Q: A phenylalanine on an exposed loop of this NEAT domain-containing protein from Bacilli offers its ring to an 88-residue minibinder.

The target is: MFSKKMFILATVVSSIGFGIAAPNIHADNVANATSSQVSNSAKYTDGMYQVNTTYLKQGTTNASTMGKYMSAVSDVTIKGNTAKLTISANSASSAKMITGFSINGTSGVKNGNSWTFTLPTSVLENTLNGHVDINVIFFTESQPVDVKLDMSSVN

The starting binder is: SEEEEEEEIANLTEEEKRMLRDVFQDTFEDYAEAKAAKDPNAPLERKISKEQFLELFGSNNPKVKRRLLIIMPLFFDENGYMTFEYNQ

Structure prediction before any mutation:
């Protein structure tokens, strides 16, 4: 915090002289540092982003017709290795016909015209396997759809 | 029950009709592509008969099949075919 805290090294040296403080400090610091440094590598800067989103016929690079009912922009909130993805229908009438949306077998939390998912940041550049649940009058269909995020705008 | 279903169909908005057609579009394209992969000499199909439609979308459930028969006039031409556009 202060450059004068360079004397922390001198304090540690004094602690080395007493043994008890130095071993506890080193063990705790080494254990925490080792644990933290081995497993965590932030792939993106924390923050809130809007990303271009494409809806594909599952297993292809061809546009799904379901994309006509979705916003081409999604919200991604990055916090460490966890992302909160929010995808949206492009209108209230589209959202009324879409009763659910799942990604990788997990249903999103619907709020208004949107569905929110918690995902590891490691999968965001992958094609995400999804299903869109449609209800129009008495017809119900769970349509497979892949979701592709353009993460290039997030660094 | 049947009268209620006919009323619901009569009250479909243009956007609801478009959504149904788009759902059928994706499913038909997947079927046609799979069929073409099995027979490389066959052209990619662009239309289906009423019988093919019922096989694809509802032949396993009599209630669903009846509902499909009620909506089919919305999508089928006078020759008994529903036509699909690729790359549209």
């Amino acid at each position: 915090m202060f450059s004068k805290k360079m004397f922390i090294l001198a304090t540690v040296v004094s602690s080395i002289g007493f043994g008890i403080a130095a071993p506890n400090i080193h063990a705790d610091n080494v254990a925490n540092a080792t644990s933290s440094q081995v497993s965590n590598s932030a792939k993106y800067t924390d923050g809130m982003y809007q990303v271009n989103t494409t809806y594909l016929k599952q297993g292809t690079t061809n546009a799904s017709t379901m994309g006509k009912y979705m916003s081409a922009v999604s919200d991604v909130t990055i916090k460490g290795n966890t992302a909160k993805l929010t995808i949206s229908a492009n209108s209230a009438s589209s959202a009324k016909m879409i009763t659910g949306f799942s990604i990788n077998g997990t249903s999103g939390v619907k709020n208004g015209n949107s569905w929110t998912f918690t995902l590891p940041t490691s999968v965001l550049e992958n094609t995400l396997n999804g299903h869109v649940d449609i209800n129009v009058i008495f017809f119900t269909e769970s349509q497979p759809v892949d979701v592709k995020l353009d993460m290039s705008s997030v660094n | 029950s049947e009268e209620e279903e006919e009323e619901e169909i009569a009250n479909l908005t243009e956007e609801e009709k478009r959504m149904l057609r788009d759902v059928f579009q994706d499913t038909f394209e997947d079927y046609a592509e799979a069929k073409a992969a099995k027979d490389p000499n066959a052209p990619l199909e662009r239309k289906i008969s009423k019988e093919q439609f019922l096989e694809l979308f509802g032949s396993n459930n009599p209630k669903v099949k009846r509902r499909l028969l009620i909506i089919m006039p919305l999508f089928f031409d006078e020759n008994g075919y529903m036509t699909f556009e690729y790359n549209q």

How do they meet?

A: Binder helix 2 lies across target M66, Y69, M97, I134 and V136, while helices 1 and 4 flank that phenylalanine, F138. All structures and binding effects here come from computed models, not measurements.

Q: Each round alters the parent sequence, the best binder so far. What do E5R and D30M do?

A: Predicted affinity is about the same. Position 5 lets go of target F138, while M30 reaches target P144. Gains and losses may cancel, and the parent stays.

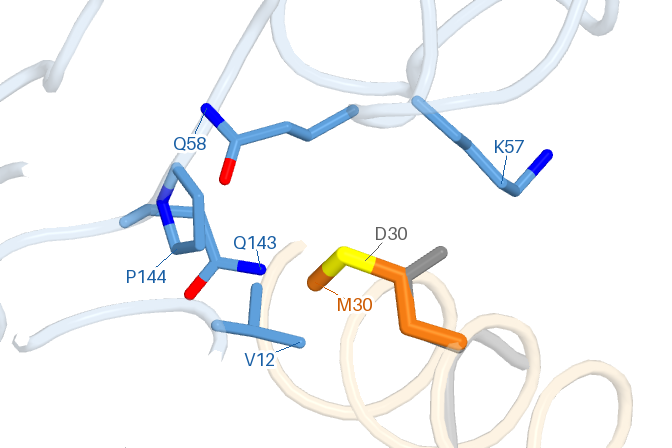
D30M near target K57 and P144, with the old side chain gray, the new one orange and target residues blue. Here and below, any dashes link polar atoms that lie close in one sampled model; only those that persist from model to model count as bonds in the text.

Q: What about E16Y, D22R and R67G?

A: Predicted affinity is much lower, with no reliable pose. Binder D22 forms a salt bridge with target K68 and hydrogen bonds with T65 and Y69, so arginine there may be repelled by the lysine. Glycine also removes the side chain resting on target F138.

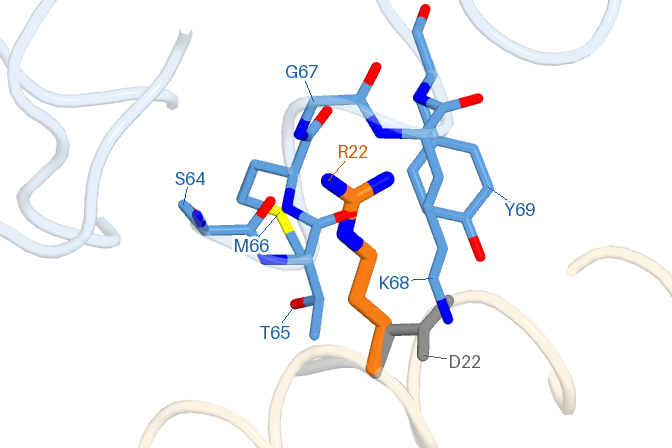
D22R amid target T65, K68 and Y69.

Q: And L12D, R18M and R67Y?

A: These give far lower predicted affinity. In a binder loop, D12 trades packing on target I137 for a salt bridge with K96. Y67 moves from target F138 to F139, while M18 keeps the backbone hydrogen bond to Y69. The new charge pair may not repay the lost packing.

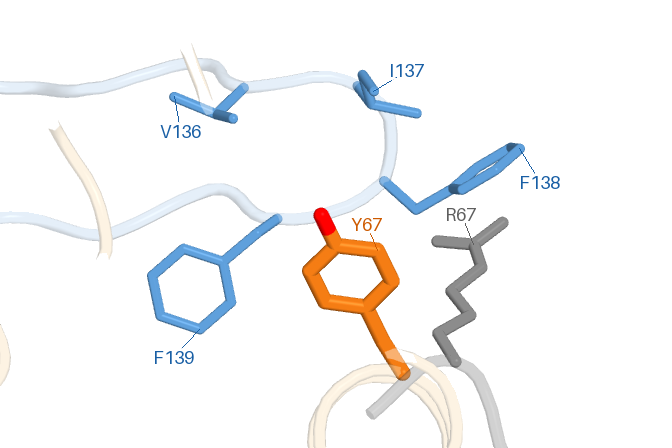
R67Y beside target F138 and F139.

Q: How do E5L, E16Q and K47R fare?

A: Predicted affinity is higher, making this the parent sequence. L5 still meets target F138, and Q16 still rests on M97 and V136; R47, on a strand, makes no steady contact. Removing two charges from nonpolar surroundings plausibly helps, though no substitution is tested alone.

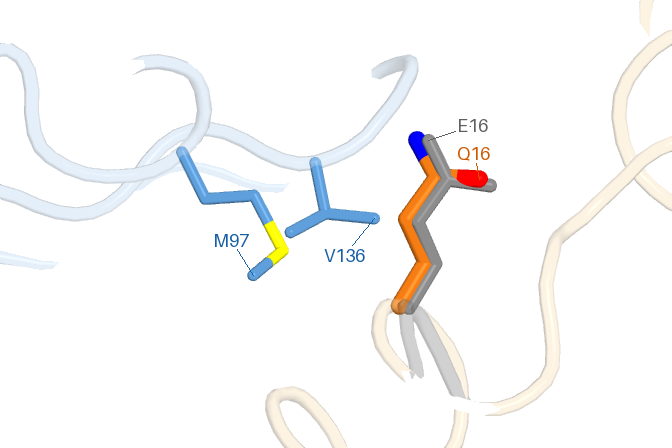
E16Q against target M97 and V136.

Q: What comes of E8Q and M19F?

A: There is no real change in predicted affinity, so neither is kept. Q8 settles against target I137, and F19 adds I98 and V136 to methionine's hydrophobic contacts. Lost hydrogen bonds, including those to target Y69 and S94, may offset this.

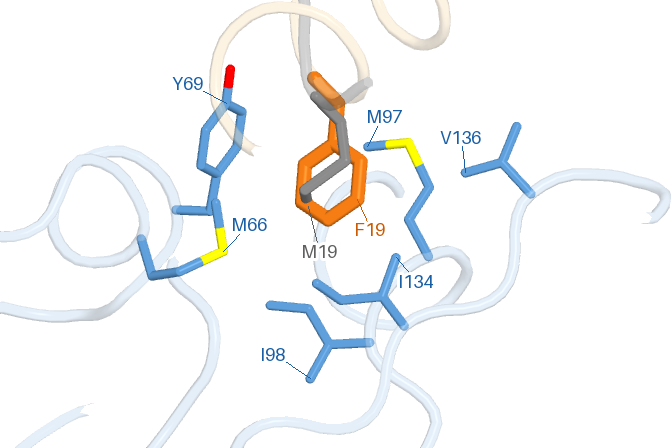
M19F among target M66, Y69, M97, I98, I134 and V136.

Q: Suppose M19F comes with R18E?

A: Predicted affinity stays level, and the parent stands. E18 forms a salt bridge with target K68 and the ring again spreads across the hydrophobic patch, but binder E15 slips off target S94 and M97.

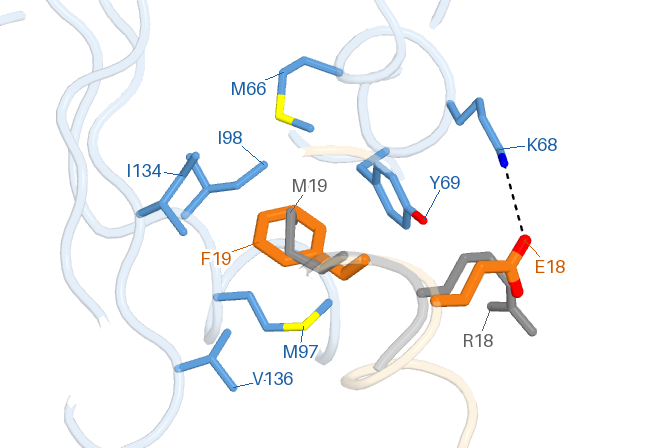
M19F and R18E near target M66, K68, Y69 and M97.

Q: What happens with M19I and V23N?

A: Predicted affinity is far lower, and the binder cannot be placed confidently. Both helix 2 positions normally press on target M66 and I134. Branched isoleucine may fit poorly, and asparagine brings a polar amide to a greasy surface.

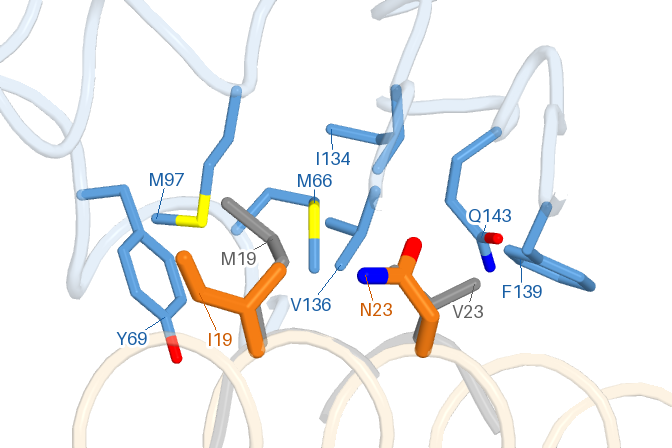
M19I and V23N facing target M66, Y69 and I134.

Q: How about L12R, D22E and D26E?

A: Much lower predicted affinity follows, without a dependable pose. Binder D22 and D26 hydrogen-bond around target T65, and glutamate keeps their charge but may reach too far. Arginine also replaces the leucine on target I137, so the cause is uncertain.

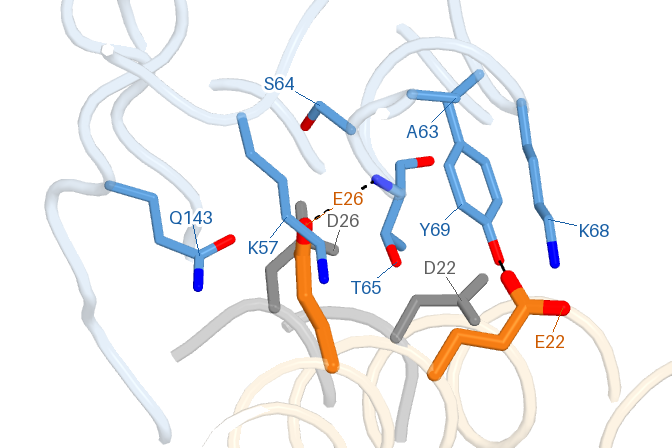
D22E and D26E around target K57, S64, T65 and K68.

Q: And Q16F with F24E?

A: The pair has far lower predicted affinity and no convincing pose. Binder F24 rests on target F139, where a carboxylate is a poor replacement. A ring at 16 may also crowd target M97 and V136.

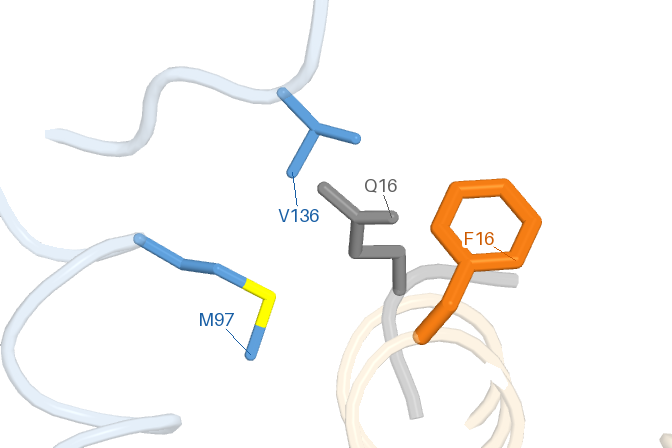
Q16F beside target M97 and V136.

Q: What do I9T, R18Q, L20A and F24Q give?

A: Predicted affinity is again much lower, and no pose is trustworthy. Binder L20 covers target V136 and F139, with F24 sharing the latter. Shrinking one and making the other polar probably strips that cover, though the other substitutions may contribute.

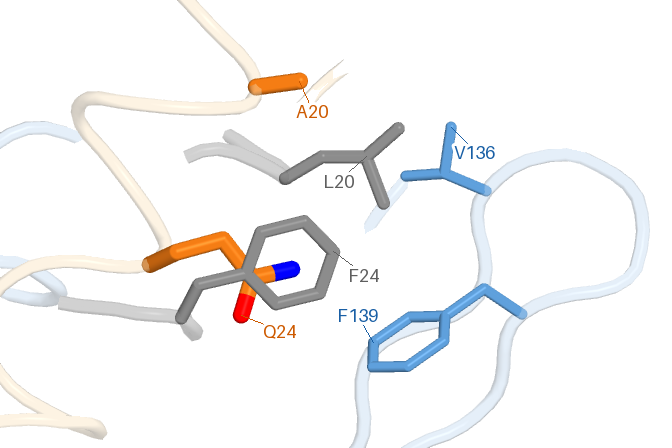
L20A and F24Q near target V136 and F139.

Q: What about L5I, E15L and L20Y?

A: Together they leave predicted affinity far lower. I5 loses target F138, and L15 exchanges hydrogen bonds to S93 and S94 for packing. Y20 gains a hydrogen bond to the target V136 backbone, but binder V23 leaves target M66, suggesting that the ring disturbs the helix's seating.

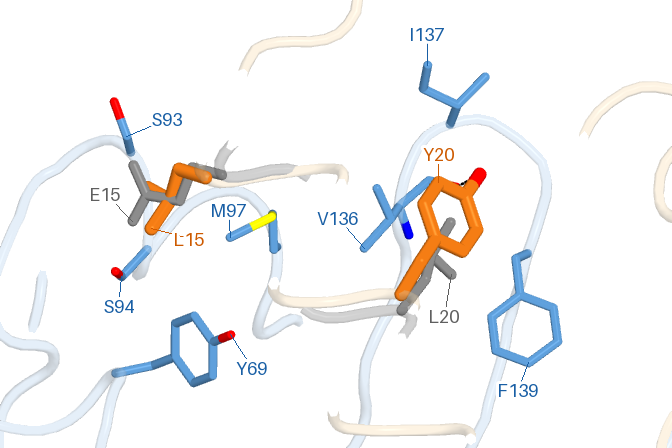
E15L and L20Y near target S93, S94, V136 and F139.

Q: And L20F with I71F?

A: Predicted affinity is much lower. F20 keeps target F139 but loses V136, while F71 on helix 4 adds I137. The binder shifts, and its M19 leaves target M66, as though the rings wedge it out of place.

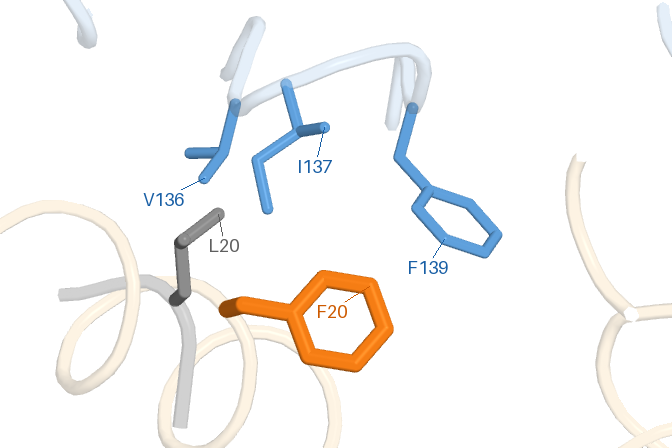
L20F beside target V136, I137 and F139.

Q: How do M19F, V64K, R67H and E85D turn out?

A: Predicted affinity is higher, and all four carry forward. On helix 4, binder K64 gains a salt bridge with target E141, and H67 stays against F138. F19 broadens its packing as before; D85 has no steady contact. Since M19F brought no net gain twice, the salt bridge is an attractive but unproven explanation.

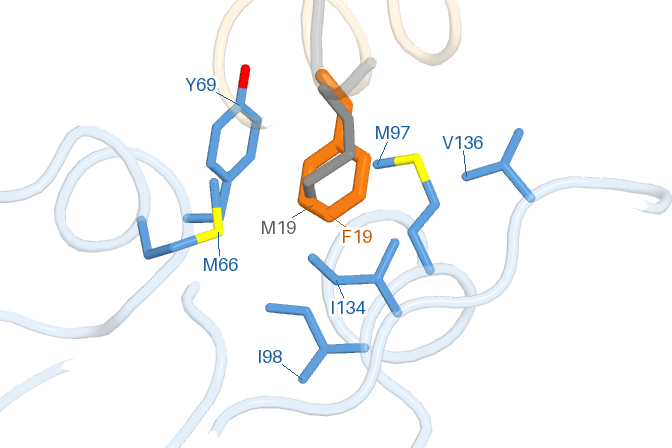
M19F within target M66, Y69, M97, I98, I134 and V136.

Q: What follows from E8Y and E33D?

A: Predicted affinity is lower, so both are dropped. Position 8 moves from target F138 to I137, D33 keeps the salt bridge with target K57, and binder I71 loses target F139. These modest changes do not clearly explain the decline.

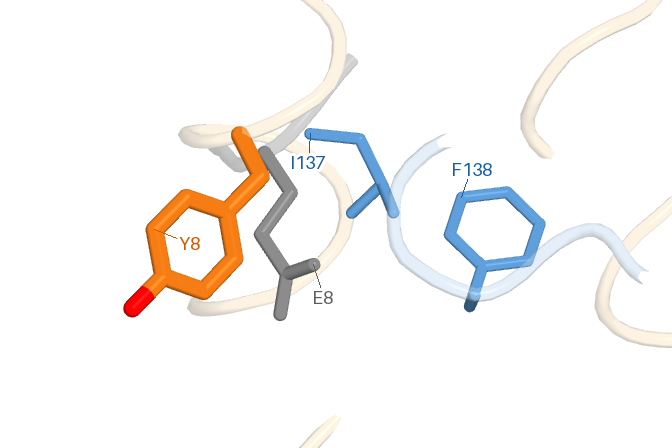
E8Y next to target I137 and F138.

Q: What of V23F and I71L?

A: This pair gives higher predicted affinity and becomes the parent sequence. F23 retains target M66 and I134 and extends over F139, E141, S142 and Q143, probably filling space that valine leaves open. L71 keeps target F138 but releases F139, which binder F57 now touches.

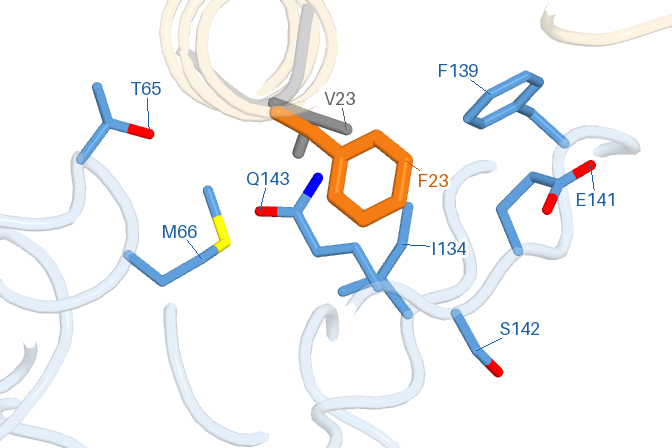
V23F among target M66, I134, F139, E141, S142 and Q143.

Q: And R18E with E33R?

A: Predicted affinity is higher, and both are kept. E18 pairs with target K68, replacing a like charge. R33 gives up target K57, but binder D30 takes over that salt bridge. R18E brought no net gain earlier, so its benefit may depend on the surrounding sequence.

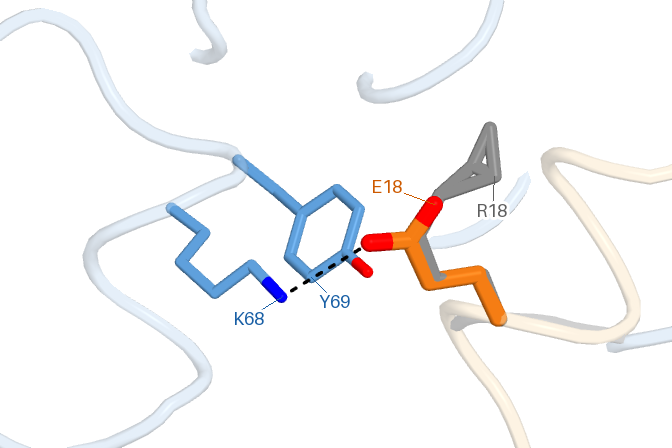
R18E by target K68 and Y69.

Q: What do L5F and D26E do?

A: They give lower predicted affinity, so the parent holds. F5 still touches target F138. E26 keeps hydrogen bonds to target S64 and T65 but loses the backbone one to K57, while binder D30 loses K57 and F23 leaves target M66. The longer acid may displace its neighbours.

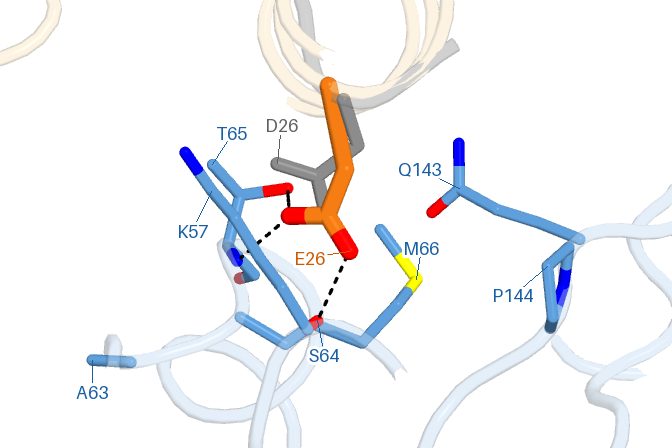
D26E near target K57, S64, T65 and Q143.

Q: Which design comes out best?

A: The one completed by R18E and E33R, with a confidently modelled interface and far higher predicted affinity than the start.

Its sequence is: SEEELEEEIANLTEEQKEFLRDFFQDTFEDYARAKAAKDPNAPLERRISKEQFLELFGSNNPKKKRHLLILMPLFFDENGYMTFDYNQ

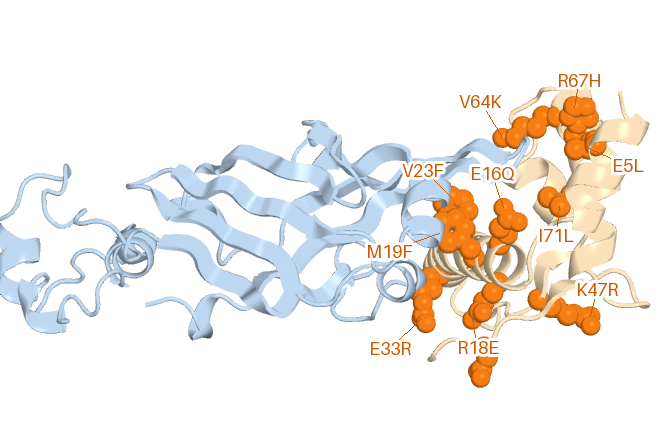
The final complex, with the target pale blue, the binder pale orange and side chains that differ from the start as orange spheres.

Q: What does this target want from a binder?

A: The predictions favor a hydrophobic face on helix 2: phenylalanines at 19 and 23 over target M66 and I134, with L20 and F24 against target F139. Binder L5, H67, L68 and L71 surround target F138, L12 covers I137, and neutral Q16 lies on M97 and V136.

Around that core, they favor short aspartates at 22 and 26 hydrogen-bonding to target T65, and E15 reaching target S93. Charges are complementary: binder E18 and D22 face target K68, E29 and D30 face target K57, and binder K64 faces target E141.

They disfavor rings at 16 or 20, alanine at 20, polar residues at 23 or 24, charges at 12, and longer side chains at 22 or 26. Each of these comes with other substitutions, so the individual preferences remain inferences.